# Side-chain replacements in a minibinder for an AsnC family regulator

A surface that mixes greasy side chains with exposed polar groups poses a chemical problem: a binder must cover the former while replacing the hydrogen bonds that the latter made with water. This site, on an AsnC family transcriptional regulator from Psychroflexus, spread such a mixture across helix, strand and loop. All structures and outcomes here were computed, and none was confirmed by experiment.

Target sequence: MLDVTDKKILNILSKDARAPLKQIGNECNMSPTAVHLRVKKLEEQKIITGSKSVIDTYLLGYQTQSFIGIYFNKANIYRKVSQALYKIDEVVECNYTTGNFSLLVKVICKDNKHLTEVLSNKIQTIDGVARTETFICLEQTFTREIEF

Starting binder sequence: GPHFDTIEEMRQYARDNRAEIRRQAAEQPKLGPIILRIIEQAMAALERTDDERLARLAIALILDLWAQLQ

Backbone model:
Amino acid sequence: MLDVTDKKILNILSKDARAPLKQIGNECNMSPTAVHLRVKKLEEQKIITGSKSVIDTYLLGYQTQSFIGIYFNKANIYRKVSQALYKIDEVVECNYTTGNFSLLVKVICKDNKHLTEVLSNKIQTIDGVARTETFICLEQTFTREIEF
Amino acid sequence: GPHFDTIEEMRQYARDNRAEIRRQAAEQPKLGPIILRIIEQAMAALERTDDERLARLAIALILDLWAQLQ
């Protein structure tokens, strides 16, 4: 069971996974050793499952972000379509949602031409995909992690 | 390319060229339907927004996609 201190540690690490134990301890009124033990327990419990760098993909030349709704043309095709989508490097998220779409995917491309090529050559060619509905992000207003 | 002083000029430009965009899309059986649908979504966004910066992003998207049909 997570206590208030565990949540405080998680909030700090969610914003900066490289936060030093001394800094976390100061904010939580704990020794660095006590912080270490709490973090170790959270990892053992699989509450903390890892860490990674946050990367600005726009600066790397990935200037087109879109969300694509995918409609199926037959029953029981979800697993096959999702497995095909997994093989497409530009597809970075895939969600089975309620609503009119069967899948909602996030696609990151270098530009709009790259996006239209991915749609025509890689996504709409998947067996079971009836049609797509594409929403190009004009701007990512914000993204953030949930507070605990 | 075209210059726009107001959001309404951007909207009118998109409206004035809708038929030509559809005609050019029809000439490309594979890419045309894909691009046209995205352009139409961008035109809807341009009609909805009162924010000039977002309107400029929408018309820029329309023009970039339209260039793929030419």

The 70-residue binder met the target mainly through its second and third helices. Each candidate was made from the running best and compared with it. Replacements were always in the binder; residues numbered above 100 belong to the target, and lower numbers to the binder unless stated otherwise.

## Leucine in place of Lys30, phenylalanine in place of Gln41

Lys30, in a loop, touched the target's Ser120 and hydrogen-bonded to Asn121, while Gln41, in helix 2, bonded to Glu133. The replacements made predicted binding weaker. No reliable pose emerged, so the loss of hydrogen-bonding side chains was only a possible cause.

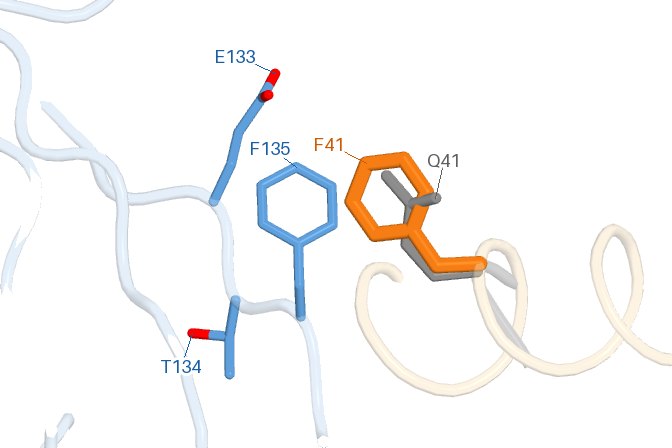
Phenylalanine (orange) in place of Gln41 (gray), with the target's Glu133, Thr134 and Phe135 in blue. Each close-up shows one of several predicted models, with close polar atoms joined by dashes; a bond that most other predictions lack is treated as absent in the text.

## Histidine in place of Leu61

Leu61, in helix 3, rested against Ile136 and Leu138. The predicted effect of histidine on binding was an improvement, and this candidate became the running best. His61 still touched Ile136 and added a hydrogen bond to Asn112, plausibly suiting a border between greasy and polar surface. Leu65 and Gln68 gained packing, although Lys30 lost its bond to Asn121.

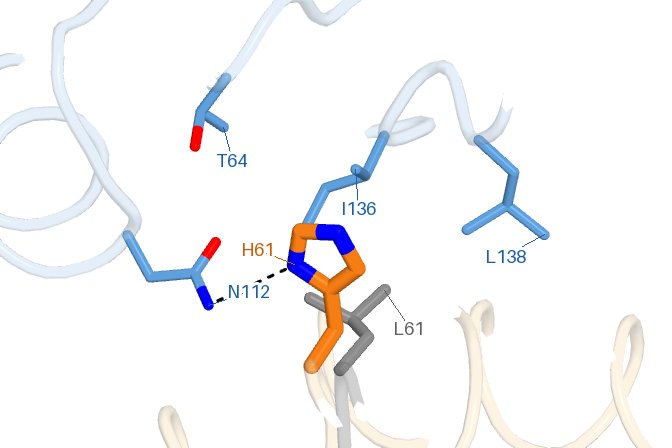
Histidine in place of Leu61, with the target's Asn112, Ile136 and Leu138.

## Asparagine in place of Ile34

Ile34, in helix 2, lay against Leu119, Ser120 and Gln124. When asparagine was introduced, modelled binding was weakened. Asn34 hydrogen-bonded to Ser120 and Gln124 but left Leu119, and Gln41 lost its bond to Glu133. The new bonds apparently did not repay those losses.

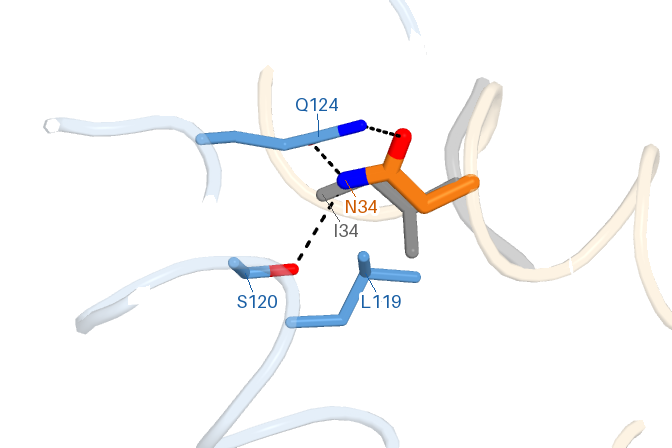
Asparagine in place of Ile34, with the target's Leu119, Ser120 and Gln124.

## Serine in place of both Leu31 and His61

Leu31, in helix 2, only grazed Ser120, whereas His61 engaged Asn112 and Ile136. The predicted interface afterwards was far less stable, with no dependable pose. Serine may have been too short to do histidine's job, but the two replacements could not be judged separately.

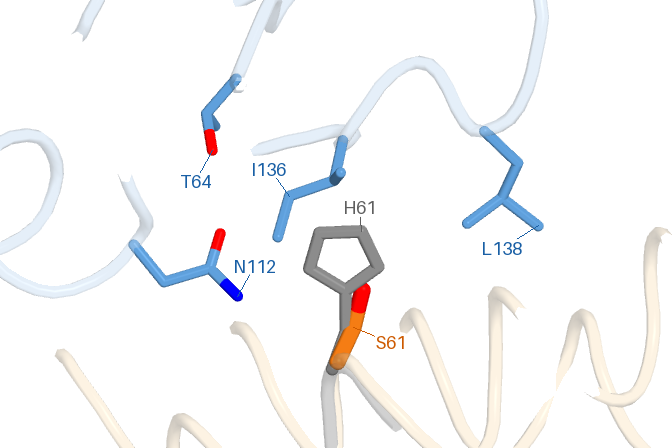
Serine in place of His61, with the target's Asn112, Ile136 and Leu138.

## Asparagine in place of Gln41, leucine in place of Ala42

In helix 2, Gln41 bonded to Glu133 and touched Phe135, while Ala42 had no lasting target contact. Together the replacements made predicted binding stronger, and both were carried forward. Asn41 kept those partners and added a hydrogen bond to the Thr134 backbone, and Leu42 reached Ile136. Either addition could have tightened the hold on the strand.

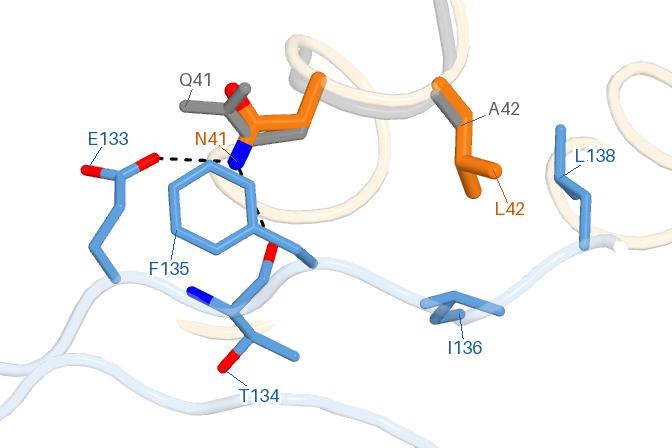
Asparagine in place of Gln41 and leucine in place of Ala42, with the target's Glu133 through Ile136.

## Asparagine in place of Arg37, arginine in place of Leu57

Arg37, in helix 2, formed a salt bridge with Glu133, and Leu57, in helix 3, touched Leu138. The computed effect was a large improvement, and both replacements entered the running best.

Asn37 lay against Glu133 and hydrogen-bonded to the Thr134 backbone, while Arg57 kept the Leu138 packing and bonded to that residue's backbone. The salt bridge disappeared, as did Asn41's bond to Glu133. Backbone groups move less than long side chains and may have made better anchors, though neither replacement could be credited alone.

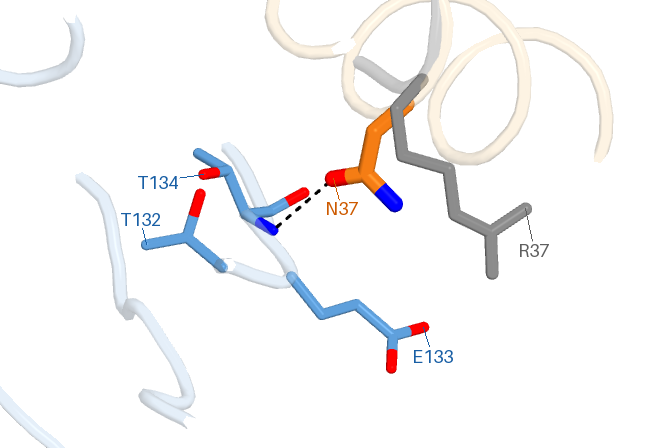
Asparagine in place of Arg37, with the target's Thr132, Glu133 and Thr134.

## Histidine in place of Leu54, tryptophan in place of Arg57

Leu54, in helix 3, touched Leu138 and Glu139, beside Arg57's hold on Leu138. When the pair was introduced, predicted binding was greatly weakened. His54 bonded to Glu139, but Trp57 met Leu138 without the backbone bond. His61's hydrogen bond and the packing of Leu42 and Ala58 also vanished, suggesting that the rings disturbed their neighbours.

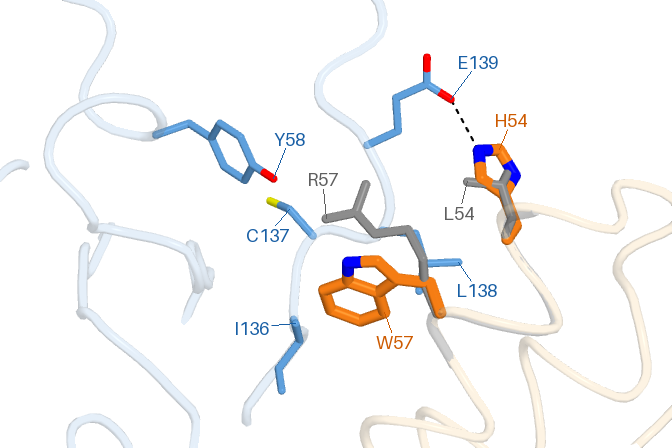
Histidine in place of Leu54 and tryptophan in place of Arg57, with the target's Ile136 through Glu139.

## Tyrosine in place of Leu42, glutamate in place of Asp64

Leu42 touched Ile136, and Asp64, in helix 3, hydrogen-bonded to Asn112. After these replacements the modelled interface was much less stable. Both side chains grew, so crowding was conceivable, but the pose was too uncertain to tell.

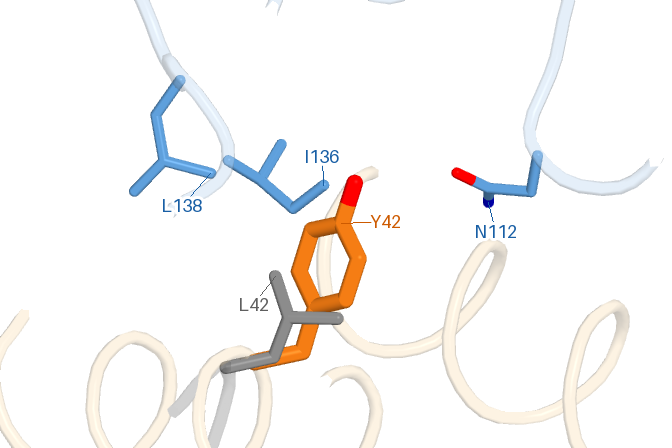
Tyrosine in place of Leu42, with the target's Asn112, Ile136 and Leu138.

## Alanine in place of Lys30, aspartate in place of Asn41

Lys30 touched Ser120 and had regained its bond to Asn121; Asn41 engaged Phe135 and the Thr134 backbone. The replacements made predicted binding far weaker. Ala30 had no stable contact, Asp41 sat near the likewise negative Glu133, and Asn37 lost its packing there. Charge repulsion probably compounded the missing hydrogen bonds.

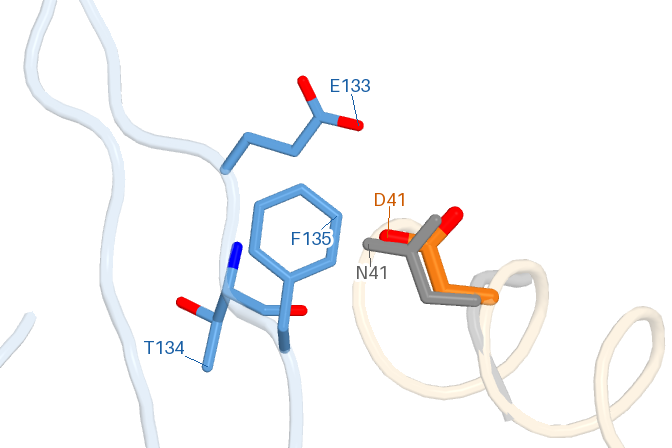
Aspartate in place of Asn41, with the target's Glu133, Thr134 and Phe135.

## Phenylalanine in place of His61

His61 bonded to Asn112 and rested on Ile136. Judged against the running best, the effect of phenylalanine was a reduction in predicted binding. Phe61 touched both partners without hydrogen bonding, while Arg57 gained a bond to the backbone of the target's Gln63. Since leucine had also trailed histidine, the ring's polar nitrogens probably mattered.

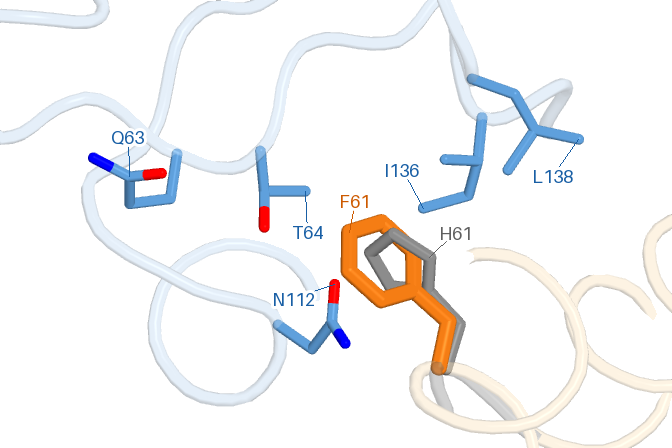
Phenylalanine in place of His61, with the target's Gln63, Asn112 and Ile136.

## Phenylalanine in place of both Ile38 and Leu54

Ile38, in helix 2, sat against Thr134 and Ile136, and Leu54 against Leu138 and Glu139. With both rings introduced, computed binding was sharply weakened. Phe38 additionally reached Leu115, Thr116 and Leu119, and Arg57 gained a salt bridge with Glu139, but Phe54 left Leu138 and Gln68 lost its Thr116 packing. The extra contacts may have reflected crowding.

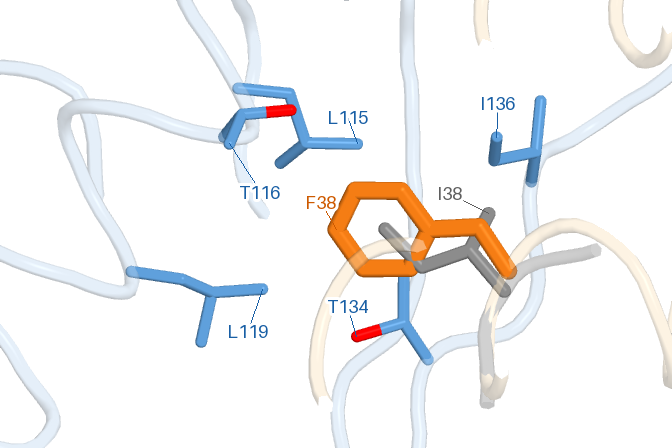
Phenylalanine in place of Ile38, with the target's Leu115, Leu119, Thr134 and Ile136.

## Arginine in place of Leu42, glutamate in place of Arg53

Leu42 covered Ile136, and Arg53, in helix 3, formed a salt bridge with Glu139. The resulting interface was predicted to be far less stable. Without a trustworthy pose, chemistry could only suggest causes: a charge against greasy Ile136, and an acid facing Glu139.

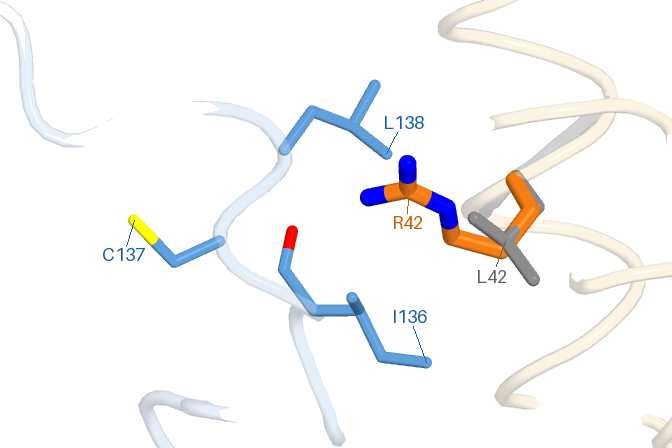
Arginine in place of Leu42, laid onto the earlier design's pose, with the target's Ile136, Cys137 and Leu138.

## Glutamate in place of Lys30, methionine in place of Ile35

Lys30 engaged Ser120 and Asn121, while Ile35, in helix 2, leaned on Thr116. The replacements made modelled binding weaker. Glu30 found no steady partner, Met35 only brushed Thr116, and Gln68 lost its packing there, which likely loosened the hold on the target's helix.

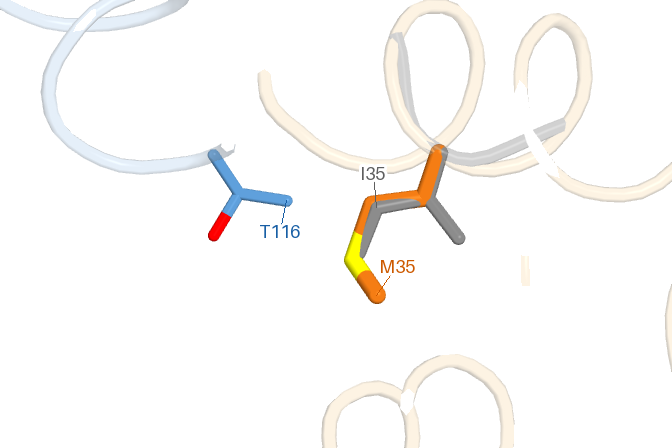
Methionine in place of Ile35, with the target's Thr116.

## Tyrosine in place of both Ile34 and Leu65

Ile34 touched Leu119, Ser120 and Gln124, and Leu65, in helix 3, touched Asn112. The predicted effect on binding was a reduction. Yet both tyrosines kept those partners, Tyr34 bonding to Gln124 and Tyr65 to Asn112. Although Gln68 lost its Thr116 packing, the contacts did not clearly explain the result.

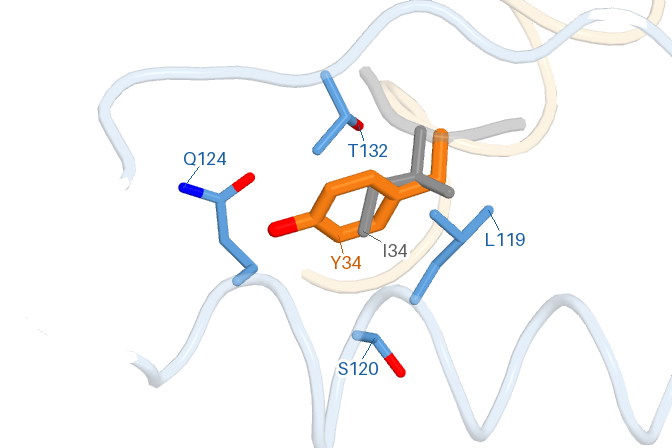
Tyrosine in place of Ile34, with the target's Leu119, Ser120 and Gln124.

## Leucine in place of Asp64

Asp64 hydrogen-bonded to Asn112. When leucine was introduced into the running best, expected binding was weakened. Leu64 scarcely reached Asn112 and could not bond to its amide, the likely reason for the decline.

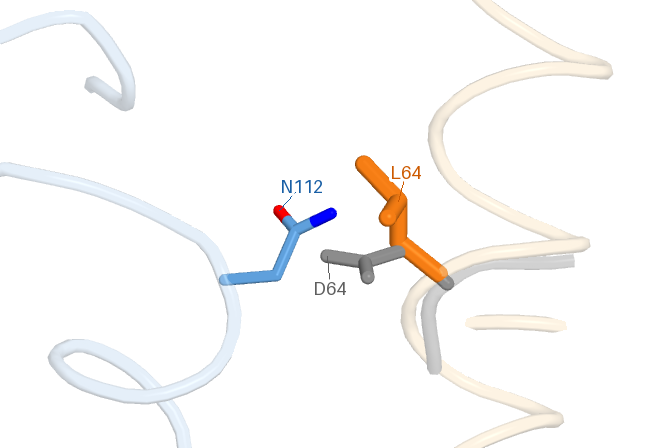
Leucine in place of Asp64, with the target's Asn112.

## Serine in place of Ile38, valine in place of Ala58

Ile38 lay against Thr134 and Ile136, and Ala58, in helix 3, against Leu138. The computed interface afterwards was much less stable. Val58 still touched Leu138, but Ser38 retained only Thr134, and Asn41, Leu42 and Arg57 all lost packing. Removing bulk at one spot and adding it at another may have unseated the helices.

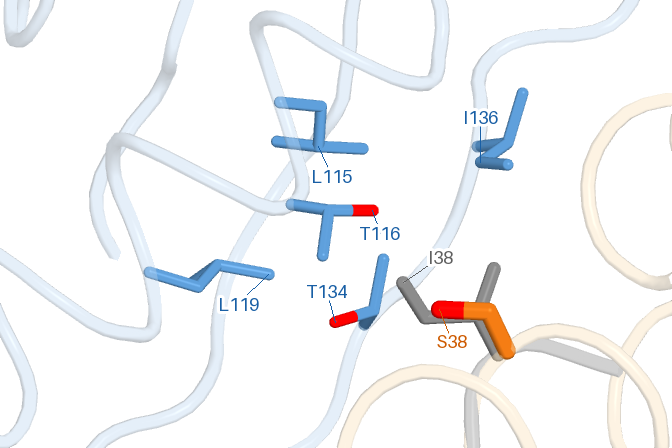
Serine in place of Ile38, with the target's Leu115, Leu119, Thr134 and Ile136.

## The overall best design

The best candidate carried asparagine in place of both Arg37 and Gln41, leucine in place of Ala42, arginine in place of Leu57 and histidine in place of Leu61. Its interface was confidently modelled, and its predicted binding far exceeded that of the start.

Final binder sequence: GPHFDTIEEMRQYARDNRAEIRRQAAEQPKLGPIILNIIENLMAALERTDDERLARRAIAHILDLWAQLQ

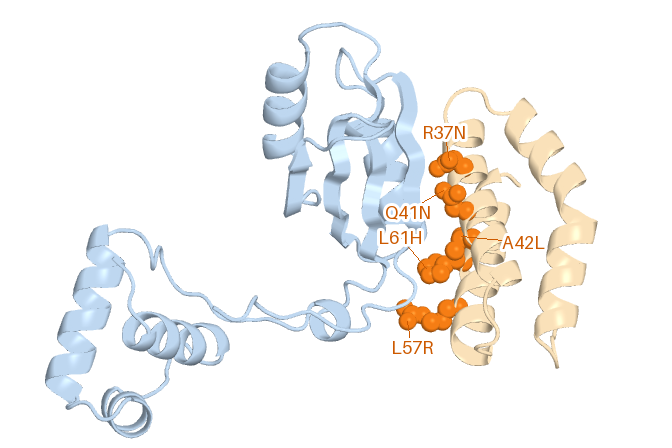
The final complex, with the target pale blue, the binder pale orange and side chains that differ from the start as orange spheres.

## What this target wanted from a binder

The predictions favored moderately sized aliphatic side chains for packing: Ile34 on Leu119, Ile35 on Thr116, Ile38 and Leu42 on Ile136, and Leu54 with the small Ala58 on Leu138. Around these, they favored hydrogen bonds from Asn37, Asn41 and Arg57 to the target's backbone, from His61 and Asp64 to Asn112, and from Lys30 to Asn121, with positive Arg53 opposite Glu139.

They disfavored large aromatic rings at the positions tried, serine at 38 or 61, charge at 42, and acids at 30, 41 or 53. Only positions 34, 61 and 64 were varied alone, so the advice elsewhere rested on paired replacements and was less certain.